The target is an excisionase family DNA-binding protein from an Actinomycetes bacterium.

Target sequence: MSERQITEWLSSGDAAELLGIGTRTLYRFIDEGRLPAYRFGRVIRLQRHEVESFVSSCRIEPGSLDHLHPELAVTEISQIASSAM

Starting nanobody, numbered sequentially along its chain like the target: QVQLVESGGGSVQAGGSLRLSCAASGNTSLLFLMGWFRQGPGKEREGVASINWDDGSTYYTDSVKGRFTISQDNAKNTIYLQMNSLKPEDTAMYFCAGTFEEFSDPLNPDNYFYWGRGTQVTVSS

This is the structural model for those sequences.
């Protein structure tokens, strides 16, 4: 049995569904160069593994939004930690 | 990011002509299909004409066939809509739009993702 890298091609709609986003947002990510995509004639396709790798790059580290809500960021972190316990 | 800017709107008497322009900027090499859409008073936005950026194929809604012509100038990253024999029912805000790939309905606004702010066309009796 071999472990094969099977390229699974996704349509733009399937990729958006996988990410739980609208196709407009998907196209924005492609336009920004953040999400790889491939033009096959009249359509575009995405590789599943590249879409999944994109998810990893989108992770918001806990506390990285403190600059938007500095007064609440410490409290929210404490509340989240308490709730998780 | 793709940006679209319309121009050429205005007021004209019925039977007159106008030419709309839409200049595309940004990452325009990703555009595949561009089009013109319009929204009249109290109406839904509807497709008017679209053009395949690569091969120049065109699509028109029935009410404008023979009167409107969509065209492109790839050197200027611009599409045009030549509107002849204008009628009062052509009065609308006209929007330029673009998308990355072909869909089964090239005049369905839900398939377009980049939009201009629109240019007003008013046709008086």
């Amino acid at each position: 049995m071999s472990e094969r890298q099977i390229t699974e091609w996704l349509s733009s709609g399937d990729a958006a569904e996988l990410l739980g986003i609208g196709t407009r947002t998907l196209y924005r990510f492609i336009d920004e160069g953040r999400l790889p995509a491939y033009r096959f004639g009249r359509v575009i396709r995405l590789q599943r593994h590249e879409v999944e790798s994109f998810v990893s790059s989108c992770r918001i580290e806990p506390g990285s939004l403190d600059h938007l809500h500095p007064e609440l960021a410490v409290t929210e972190i404490s509340q989240i930690a308490s709730s998780a316990m | 990011q793709v940006q679209l800017v319309e121009s050429g709107g205005g007021s004209v008497q019925a039977g007159g002509s106008l030419r709309l322009s839409c200049a595309a900027s940004g990452n325009t090499s990703l555009l595949f299909l561009m089009g013109w859409f319009r929204q009249g008073p109290g109406k839904e936005r509807e497709g008017v004409a679209s053009i395949n950026w690569d091969d120049g194929s065109t699509y028109y809604t029935d009410s404008v066939k023979g009167r409107f012509t969509i065209s492109q100038d790839n050197a200027k990253n611009t599409i045009y809509l030549q509107m002849n024999s204008l009628k009062p029912e052509d009065t609308a805000m006209y929007f330029c739009a673009g998308t990355f790939e072909e869909f089964s309905d090239p005049l369905n606004p839900d398939n377009y993702f980049y939009w201009g702010r629109g240019t007003q066309v008013t046709v008086s009796s």

All structures and effects on binding described here are computed predictions, not measurements.

If the starting binder is edited by N52D+F113K, it is predicted to bind the target less strongly. The replacements put a negative charge in CDR2 and exchange an aromatic ring in CDR3 for a positive charge. Neither the starting design nor this one settles into a reliable pose, so contacts cannot explain the difference. The starting design remains the parent.

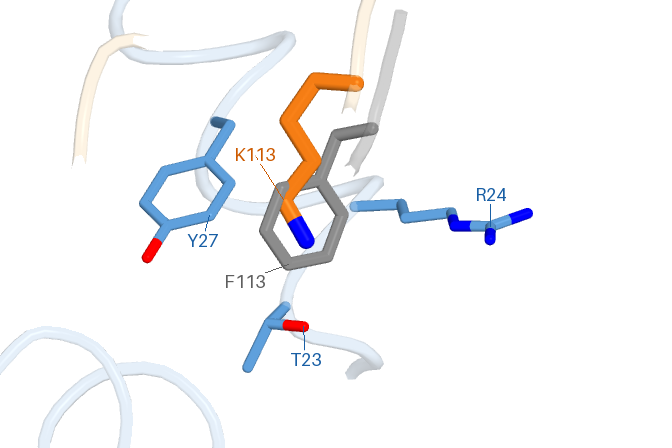
F113K is shown near target Thr23, Arg24 and Tyr27, with the old side chain in gray, the new one in orange and target residues in blue. Dashes in these pictures mark polar contacts in a single prediction; some don't hold up in repeat predictions, and the text doesn't count them.

Evaluating F100L suggests better predicted binding to the target. With this single replacement in CDR3, a well-defined complex appears, in which binder Leu100 packs against target Tyr27 and its backbone hydrogen-bonds to target Arg39. Leucine keeps the hydrophobic character of phenylalanine in a smaller, branched shape, which may sit more comfortably beside the tyrosine ring. This design becomes the parent.

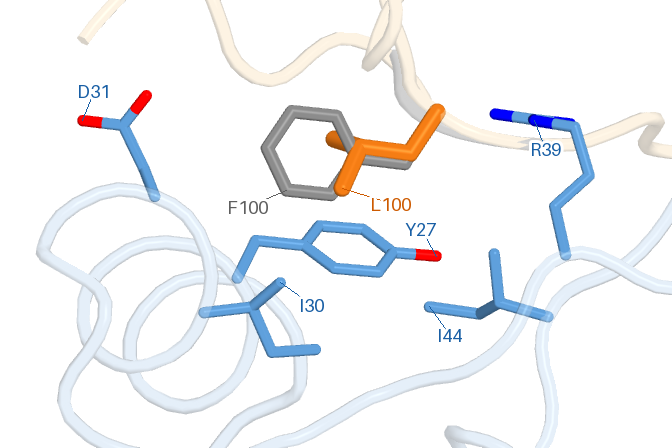
F100L is shown with target Tyr27, Ile30, Asp31, Arg39 and Ile44.

For the L30P+F103I+Y112V design, the predicted strength of binding shrinks. In the parent, Leu30 of CDR1 rests on target Asp31 and makes a backbone hydrogen bond to target Arg39. In CDR3, Phe103 lies against target Tyr27, and the backbone of Tyr112 bonds to target Arg24. The new design cannot be placed with confidence. Proline might distort CDR1, but any of the three replacements could be responsible, and none is kept.

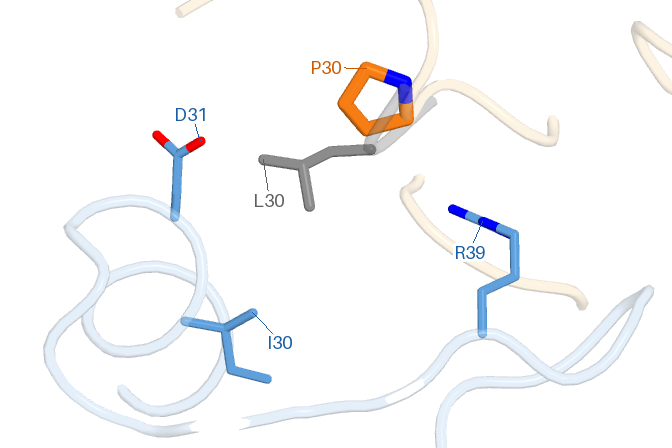
L30P is shown with target Ile30, Asp31 and Arg39.

All told, the F32E+F113W+Y114K design is expected to bind the target far more strongly. In CDR1, Phe32 only packs against target Arg42, whereas Glu32 keeps that packing and forms salt bridges with target Arg39 and Arg42. In CDR3, Trp113 preserves the contacts of Phe113 with target Arg24, Tyr27 and Asp31 but loses Arg28. Lys114 finds no lasting partner, giving up the hydrogen bond and packing of Tyr114 with target Asp31.

Elsewhere, the binder's N-terminus gains packing, while backbone hydrogen bonds from binder residues 30, 100 and 102 disappear. Placing a carboxylate between the target's arginines is the likeliest source of the gain, though it is not tested alone. All three replacements pass into the new parent.

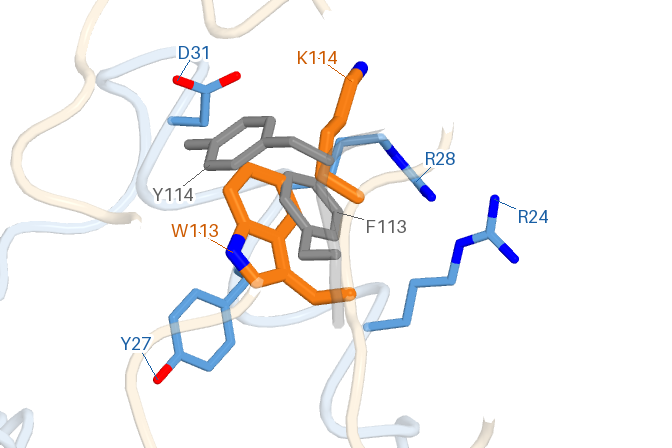
F113W and Y114K are shown with target Arg24, Tyr27, Arg28 and Asp31.

In the S29D+L100Q+W113K design, predicted recognition of the target is much poorer than in the parent. The parent's Ser29 makes a backbone hydrogen bond to target Arg39, its Leu100 packs among target Tyr27, Arg39, Arg42 and Ile44, and its Trp113 covers target Arg24, Tyr27 and Asp31. No dependable pose survives the replacements. Two hydrophobic side chains become polar at once, and lysine brings a positive charge toward target Arg24, either of which could be costly. The parent stands.

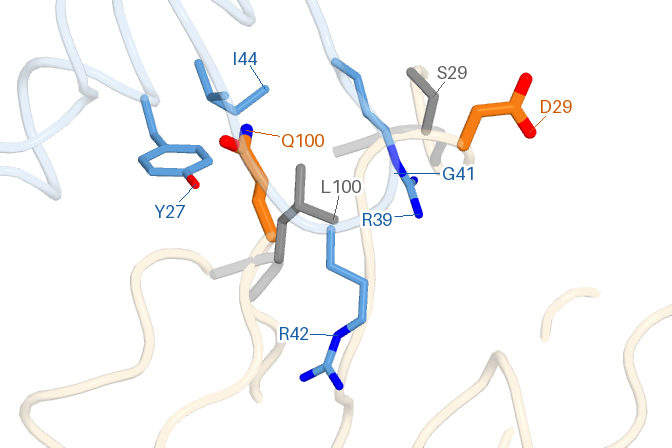
L100Q and S29D, laid onto the parent's pose, are shown with target Tyr27, Arg39, Gly41, Arg42 and Ile44.

If the parent is edited by N52Y+W113F+K114Y, it is predicted to bind more strongly. In CDR2, Asn52 only grazes target Arg42, but Tyr52 packs against it, as aromatic rings often do with arginine. The other replacements restore the original CDR3 residues: Phe113 regains target Arg28, though without the backbone bond to Arg24, and Tyr114 again packs on and hydrogen-bonds to target Asp31. Binder Leu30 also recovers its backbone bond to target Arg39.

This design becomes the parent. Since it does better without Trp113 and Lys114, it strengthens the inference that binder Glu32 drove the earlier gain.

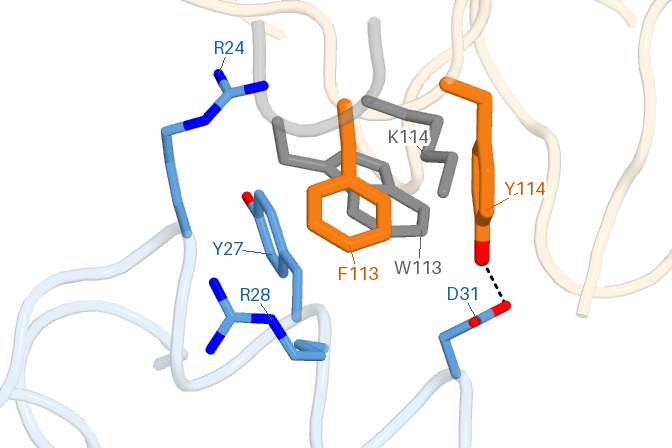
W113F and K114Y are shown with target Arg24, Tyr27, Arg28 and Asp31.

Evaluating F103I+D110G suggests better predicted binding. Both CDR3 positions are peripheral. Phe103 just brushes target Tyr27 and Ile103 has no persistent contact, while Asp110 has none and Gly110 only skims target Arg24. The binder's N-terminus rearranges around target Asp31 and Glu32, and binder Phe113 loses its packing on that aspartate. These contacts do not explain the improvement, although glycine may let the loop relax. Both replacements are carried into the new parent.

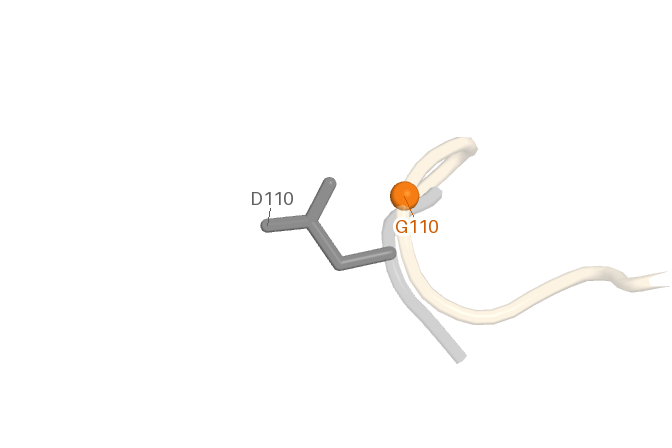
D110G is shown with no target residue close enough to be drawn.

For the S29Q+E32K+Y114N design, the predicted strength of binding falls sharply. The parent's Ser29 backbone bonds to target Arg39, its Glu32 pairs with target Arg39 and Arg42, and its Tyr114 holds target Asp31. The new design has no trustworthy pose. Charge reversal at binder position 32 is an obvious suspect, since lysine should repel the arginines that glutamate attracts, but the other replacements may contribute. None is retained.

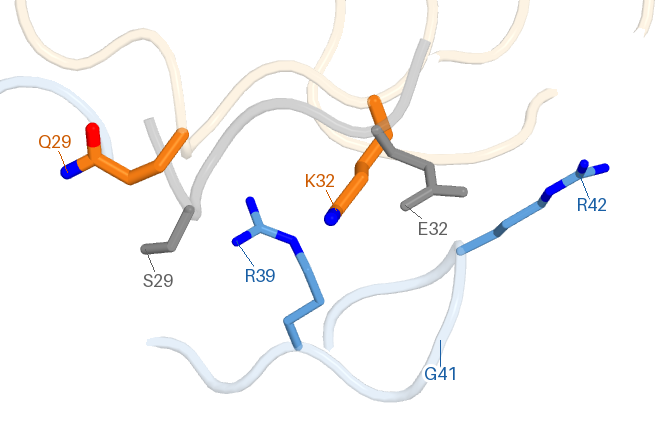
E32K and S29Q are shown with target Arg39, Gly41 and Arg42.

Overall, the L100H design is expected to bind the target far more weakly. Binder Leu100 packs on target Tyr27 and makes a backbone bond to target Arg39, and with histidine in its place the whole pose becomes uncertain. Because this replacement is made alone, it shows how sensitive the position is. A polar imidazole probably suits this spot poorly, as the glutamine tried earlier may have done. Leucine stays.

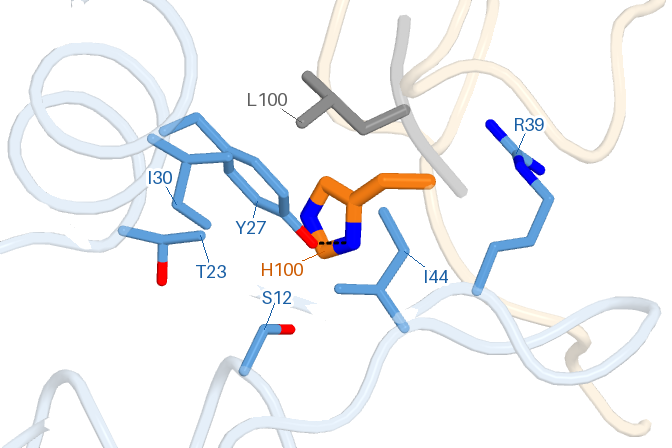
L100H is shown with target Ser12, Thr23, Tyr27, Ile30, Arg39 and Ile44.

In the S29P+E32A+L100F design, predicted recognition is poorer than in the parent. Binder Pro29 keeps the backbone bond to target Arg39, but Ala32 is too short and uncharged to replace the glutamate's salt bridges with target Arg39 and Arg42. Binder Phe100 retains the leucine's contacts and adds packing on target Asp31 and Ile44, so a ring can fit here, while binder Phe113 loses target Arg28. The missing salt bridges plausibly outweigh the extra packing, and the parent is unchanged.

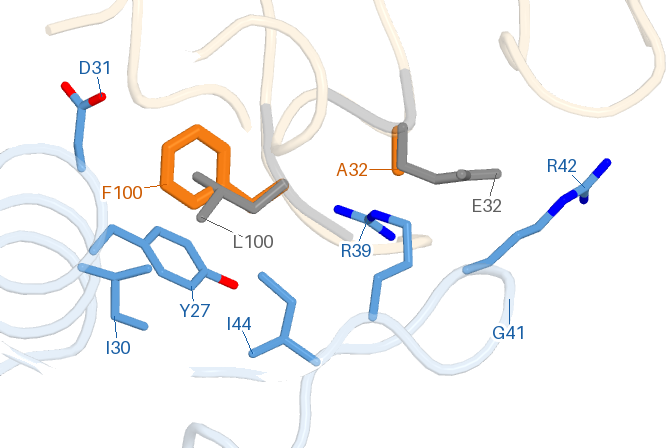
L100F and E32A are shown with target Tyr27, Ile30, Asp31, Arg39, Gly41, Arg42 and Ile44.

If the parent is edited by L30Y, it is predicted to bind much less strongly. Binder Tyr30 keeps the leucine's packing on target Asp31 and its backbone bond to target Arg39, and it adds packing and a hydrogen bond to target Ile30, the latter through that residue's backbone. Only the packing of binder Gln1 on target Glu32 is lost. The contacts hardly account for so large a drop, which warns against equating more contacts with a better interface. Leu30 remains in the binder.

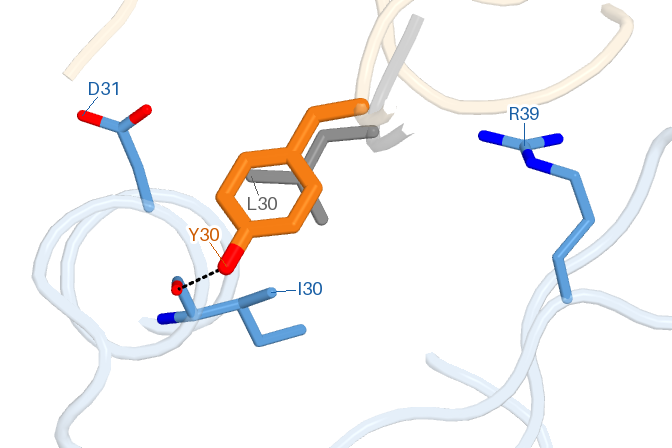
L30Y is shown with target Ile30, Asp31 and Arg39.

Evaluating Y52P+D55N+E102D suggests far poorer predicted binding. All three binder positions surround target Arg42. Pro52 still packs on it, but neutral Asn55 in CDR2 loses the salt bridge made by Asp55 and scarcely reaches the arginine. In CDR3, the shorter Asp102 keeps the backbone-to-backbone bond and packing with Arg42 but no longer packs on target Val43. The lost charge pair and reduced reach are both plausible causes, and the design is set aside.

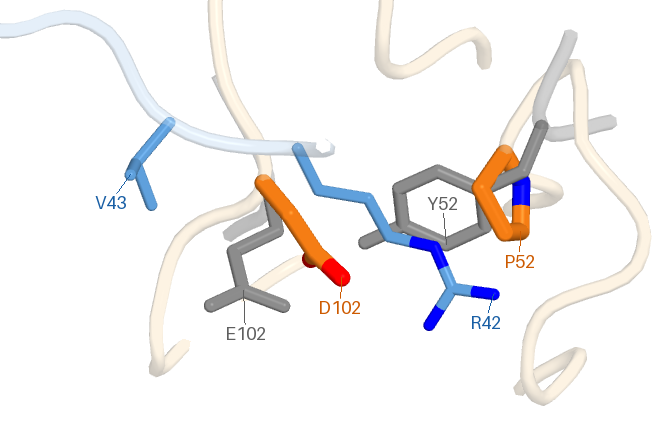
E102D and Y52P are shown with target Arg42 and Val43.

For the S57R+Y114N design, the predicted strength of binding drops steeply. Binder Asn114 makes only glancing contact with target Asp31, losing the tyrosine's hydrogen bond and packing. In CDR2, Arg57 touches target Arg42 as lightly as Ser57 does, but brings a like charge near it. Either effect could matter, and added packing by binder Leu100 and Phe113 does not compensate. The parent is kept.

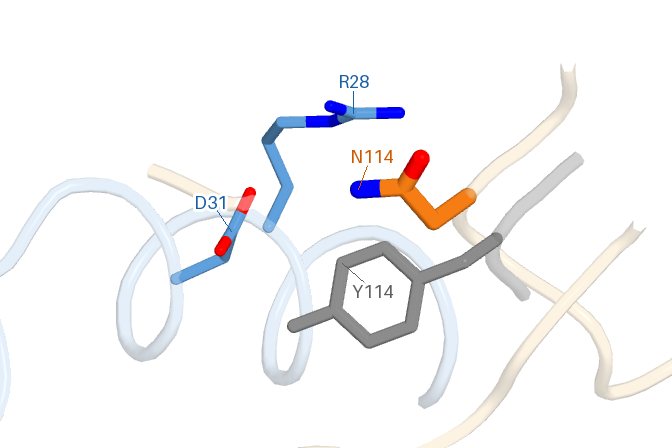
Y114N is shown with target Arg28 and Asp31.

Taken together, E32Q+E102Q+F113W gives a design expected to bind far more weakly. Binder Gln32 still packs on target Arg42 but loses the salt bridges and the packing on target Arg39. Binder Gln102 keeps the glutamate's contacts, while Trp113 again misses target Arg28. Glutamine is close to glutamate in shape, so the result suggests that negative charge matters beside these arginines, though the tryptophan may share the blame. The replacements are dropped.

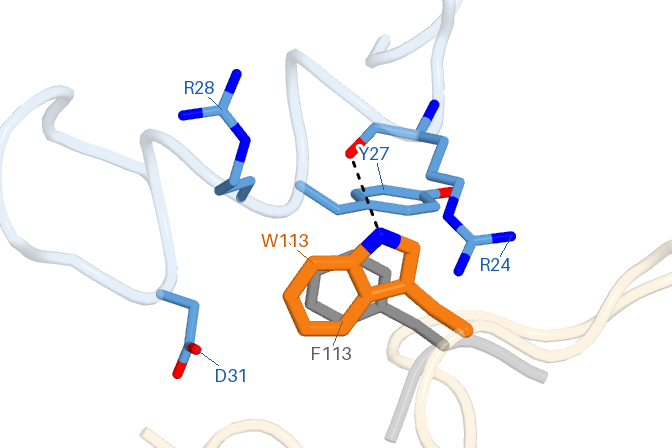
F113W is shown with target Arg24, Tyr27, Arg28 and Asp31.

In the Y52H+L100F+G110D design, predicted recognition is much poorer than in the parent. Binder His52 still packs on target Arg42, Phe100 adds target Ile30 to the leucine's contacts, and Asp110 stays as marginal to target Arg24 as glycine is. The binder's N-terminus loses some of its hold on target Asp31 and Glu32. Two replacements undo parts of earlier gains, but the contacts offer no clear cause, and the parent carries on.

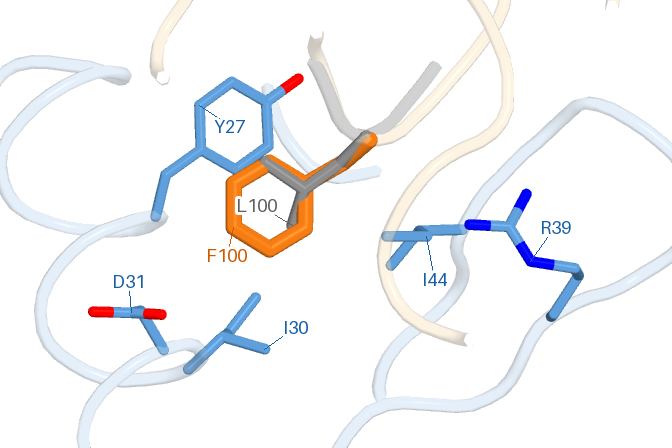
L100F is shown with target Tyr27, Ile30, Asp31, Arg39 and Ile44.

If the parent is edited by E102L, it is predicted to bind much less strongly. Binder Leu102 keeps the backbone-to-backbone bond and packing with target Arg42 but loses target Val43, and binder Gln1 trades packing for backbone hydrogen bonds. Aspartate, glutamine and leucine at position 102 all appear in weaker designs, although only leucine is tested alone. The glutamate's length and its negative charge near the arginine may both count, so it stays.

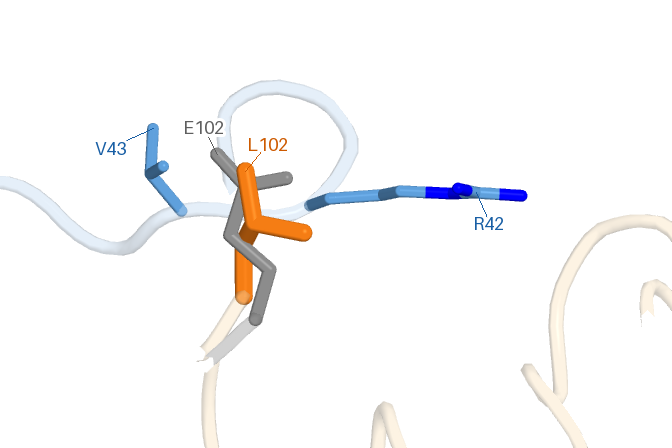
E102L is shown with target Arg42 and Val43.

Evaluating Y52Q+L100K suggests far poorer predicted binding. The parent's Tyr52 packs on target Arg42 and its Leu100 on target Tyr27, whereas the new design has no convincing pose. Glutamine removes an aromatic face, and lysine puts a positive charge at a hydrophobic position near target Arg39. Their effects cannot be separated, but every polar residue tried at binder position 100 coincides with loss of the pose. Neither replacement is adopted.

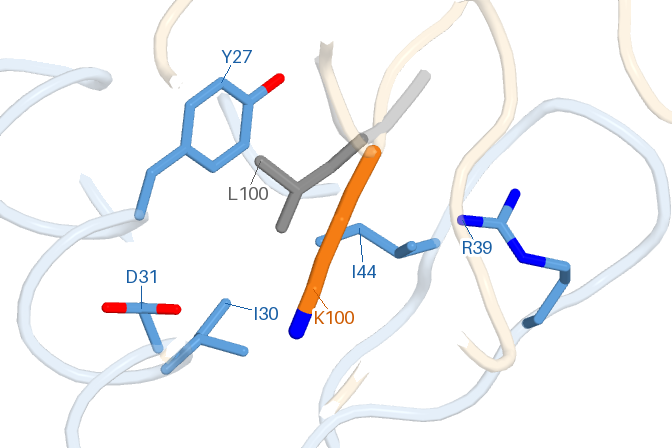
L100K, laid onto the parent's pose, is shown with target Tyr27, Ile30, Asp31, Arg39 and Ile44.

The best design overall is the parent established by F103I+D110G. It differs from the start by F32E+N52Y+F100L+F103I+D110G, has a confidently modelled interface, and is predicted to bind far more strongly.

Final nanobody sequence: QVQLVESGGGSVQAGGSLRLSCAASGNTSLLELMGWFRQGPGKEREGVASIYWDDGSTYYTDSVKGRFTISQDNAKNTIYLQMNSLKPEDTAMYFCAGTLEEISDPLNPGNYFYWGRGTQVTVSS

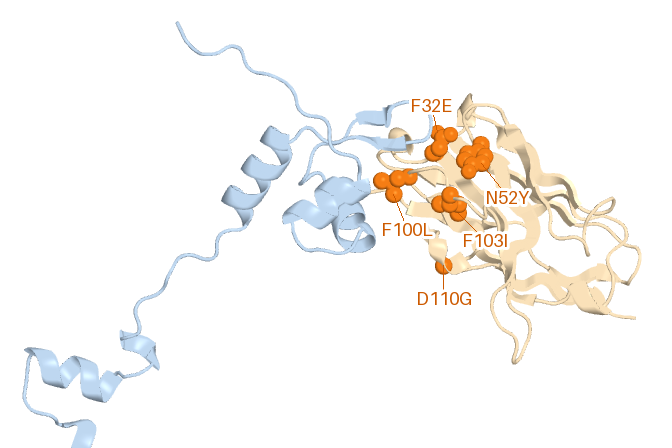
The final complex is shown with the target in pale blue, the binder in pale orange and the side chains that differ from the start as orange spheres.

The predictions favor a binder that meets target Arg39 and Arg42 with acidic side chains. Binder Glu32 pairs with both, Asp54 and Asp55 pair with Arg42, and Tyr52 packs against it. Binder Glu102 lies along target Arg42 and Val43, while the backbones of binder Ser29, Leu30 and Leu100 bond to target Arg39.

Against target Tyr27, the predictions favor a compact hydrophobic residue at binder position 100, with leucine the best tried. Its neighbor Glu101, never varied, hydrogen-bonds to target Ser12, Tyr27 and the backbone of Ile44. Along the target's helix, the preferred arrangement is binder Phe113 over target Arg24, Tyr27 and Arg28, with binder Tyr114 and Leu30 at target Asp31. Binder Ile103 and Gly110 are favored as a pair, despite making little contact.

The clearest things to avoid, each predicted to be costly on its own, are histidine at binder position 100, tyrosine at 30 and leucine at 102. The combined replacements also argue against other polar residues at 100, against neutralizing or reversing the charges that face the target's arginines, and against giving up the aromatic side chains at binder positions 52, 113 and 114.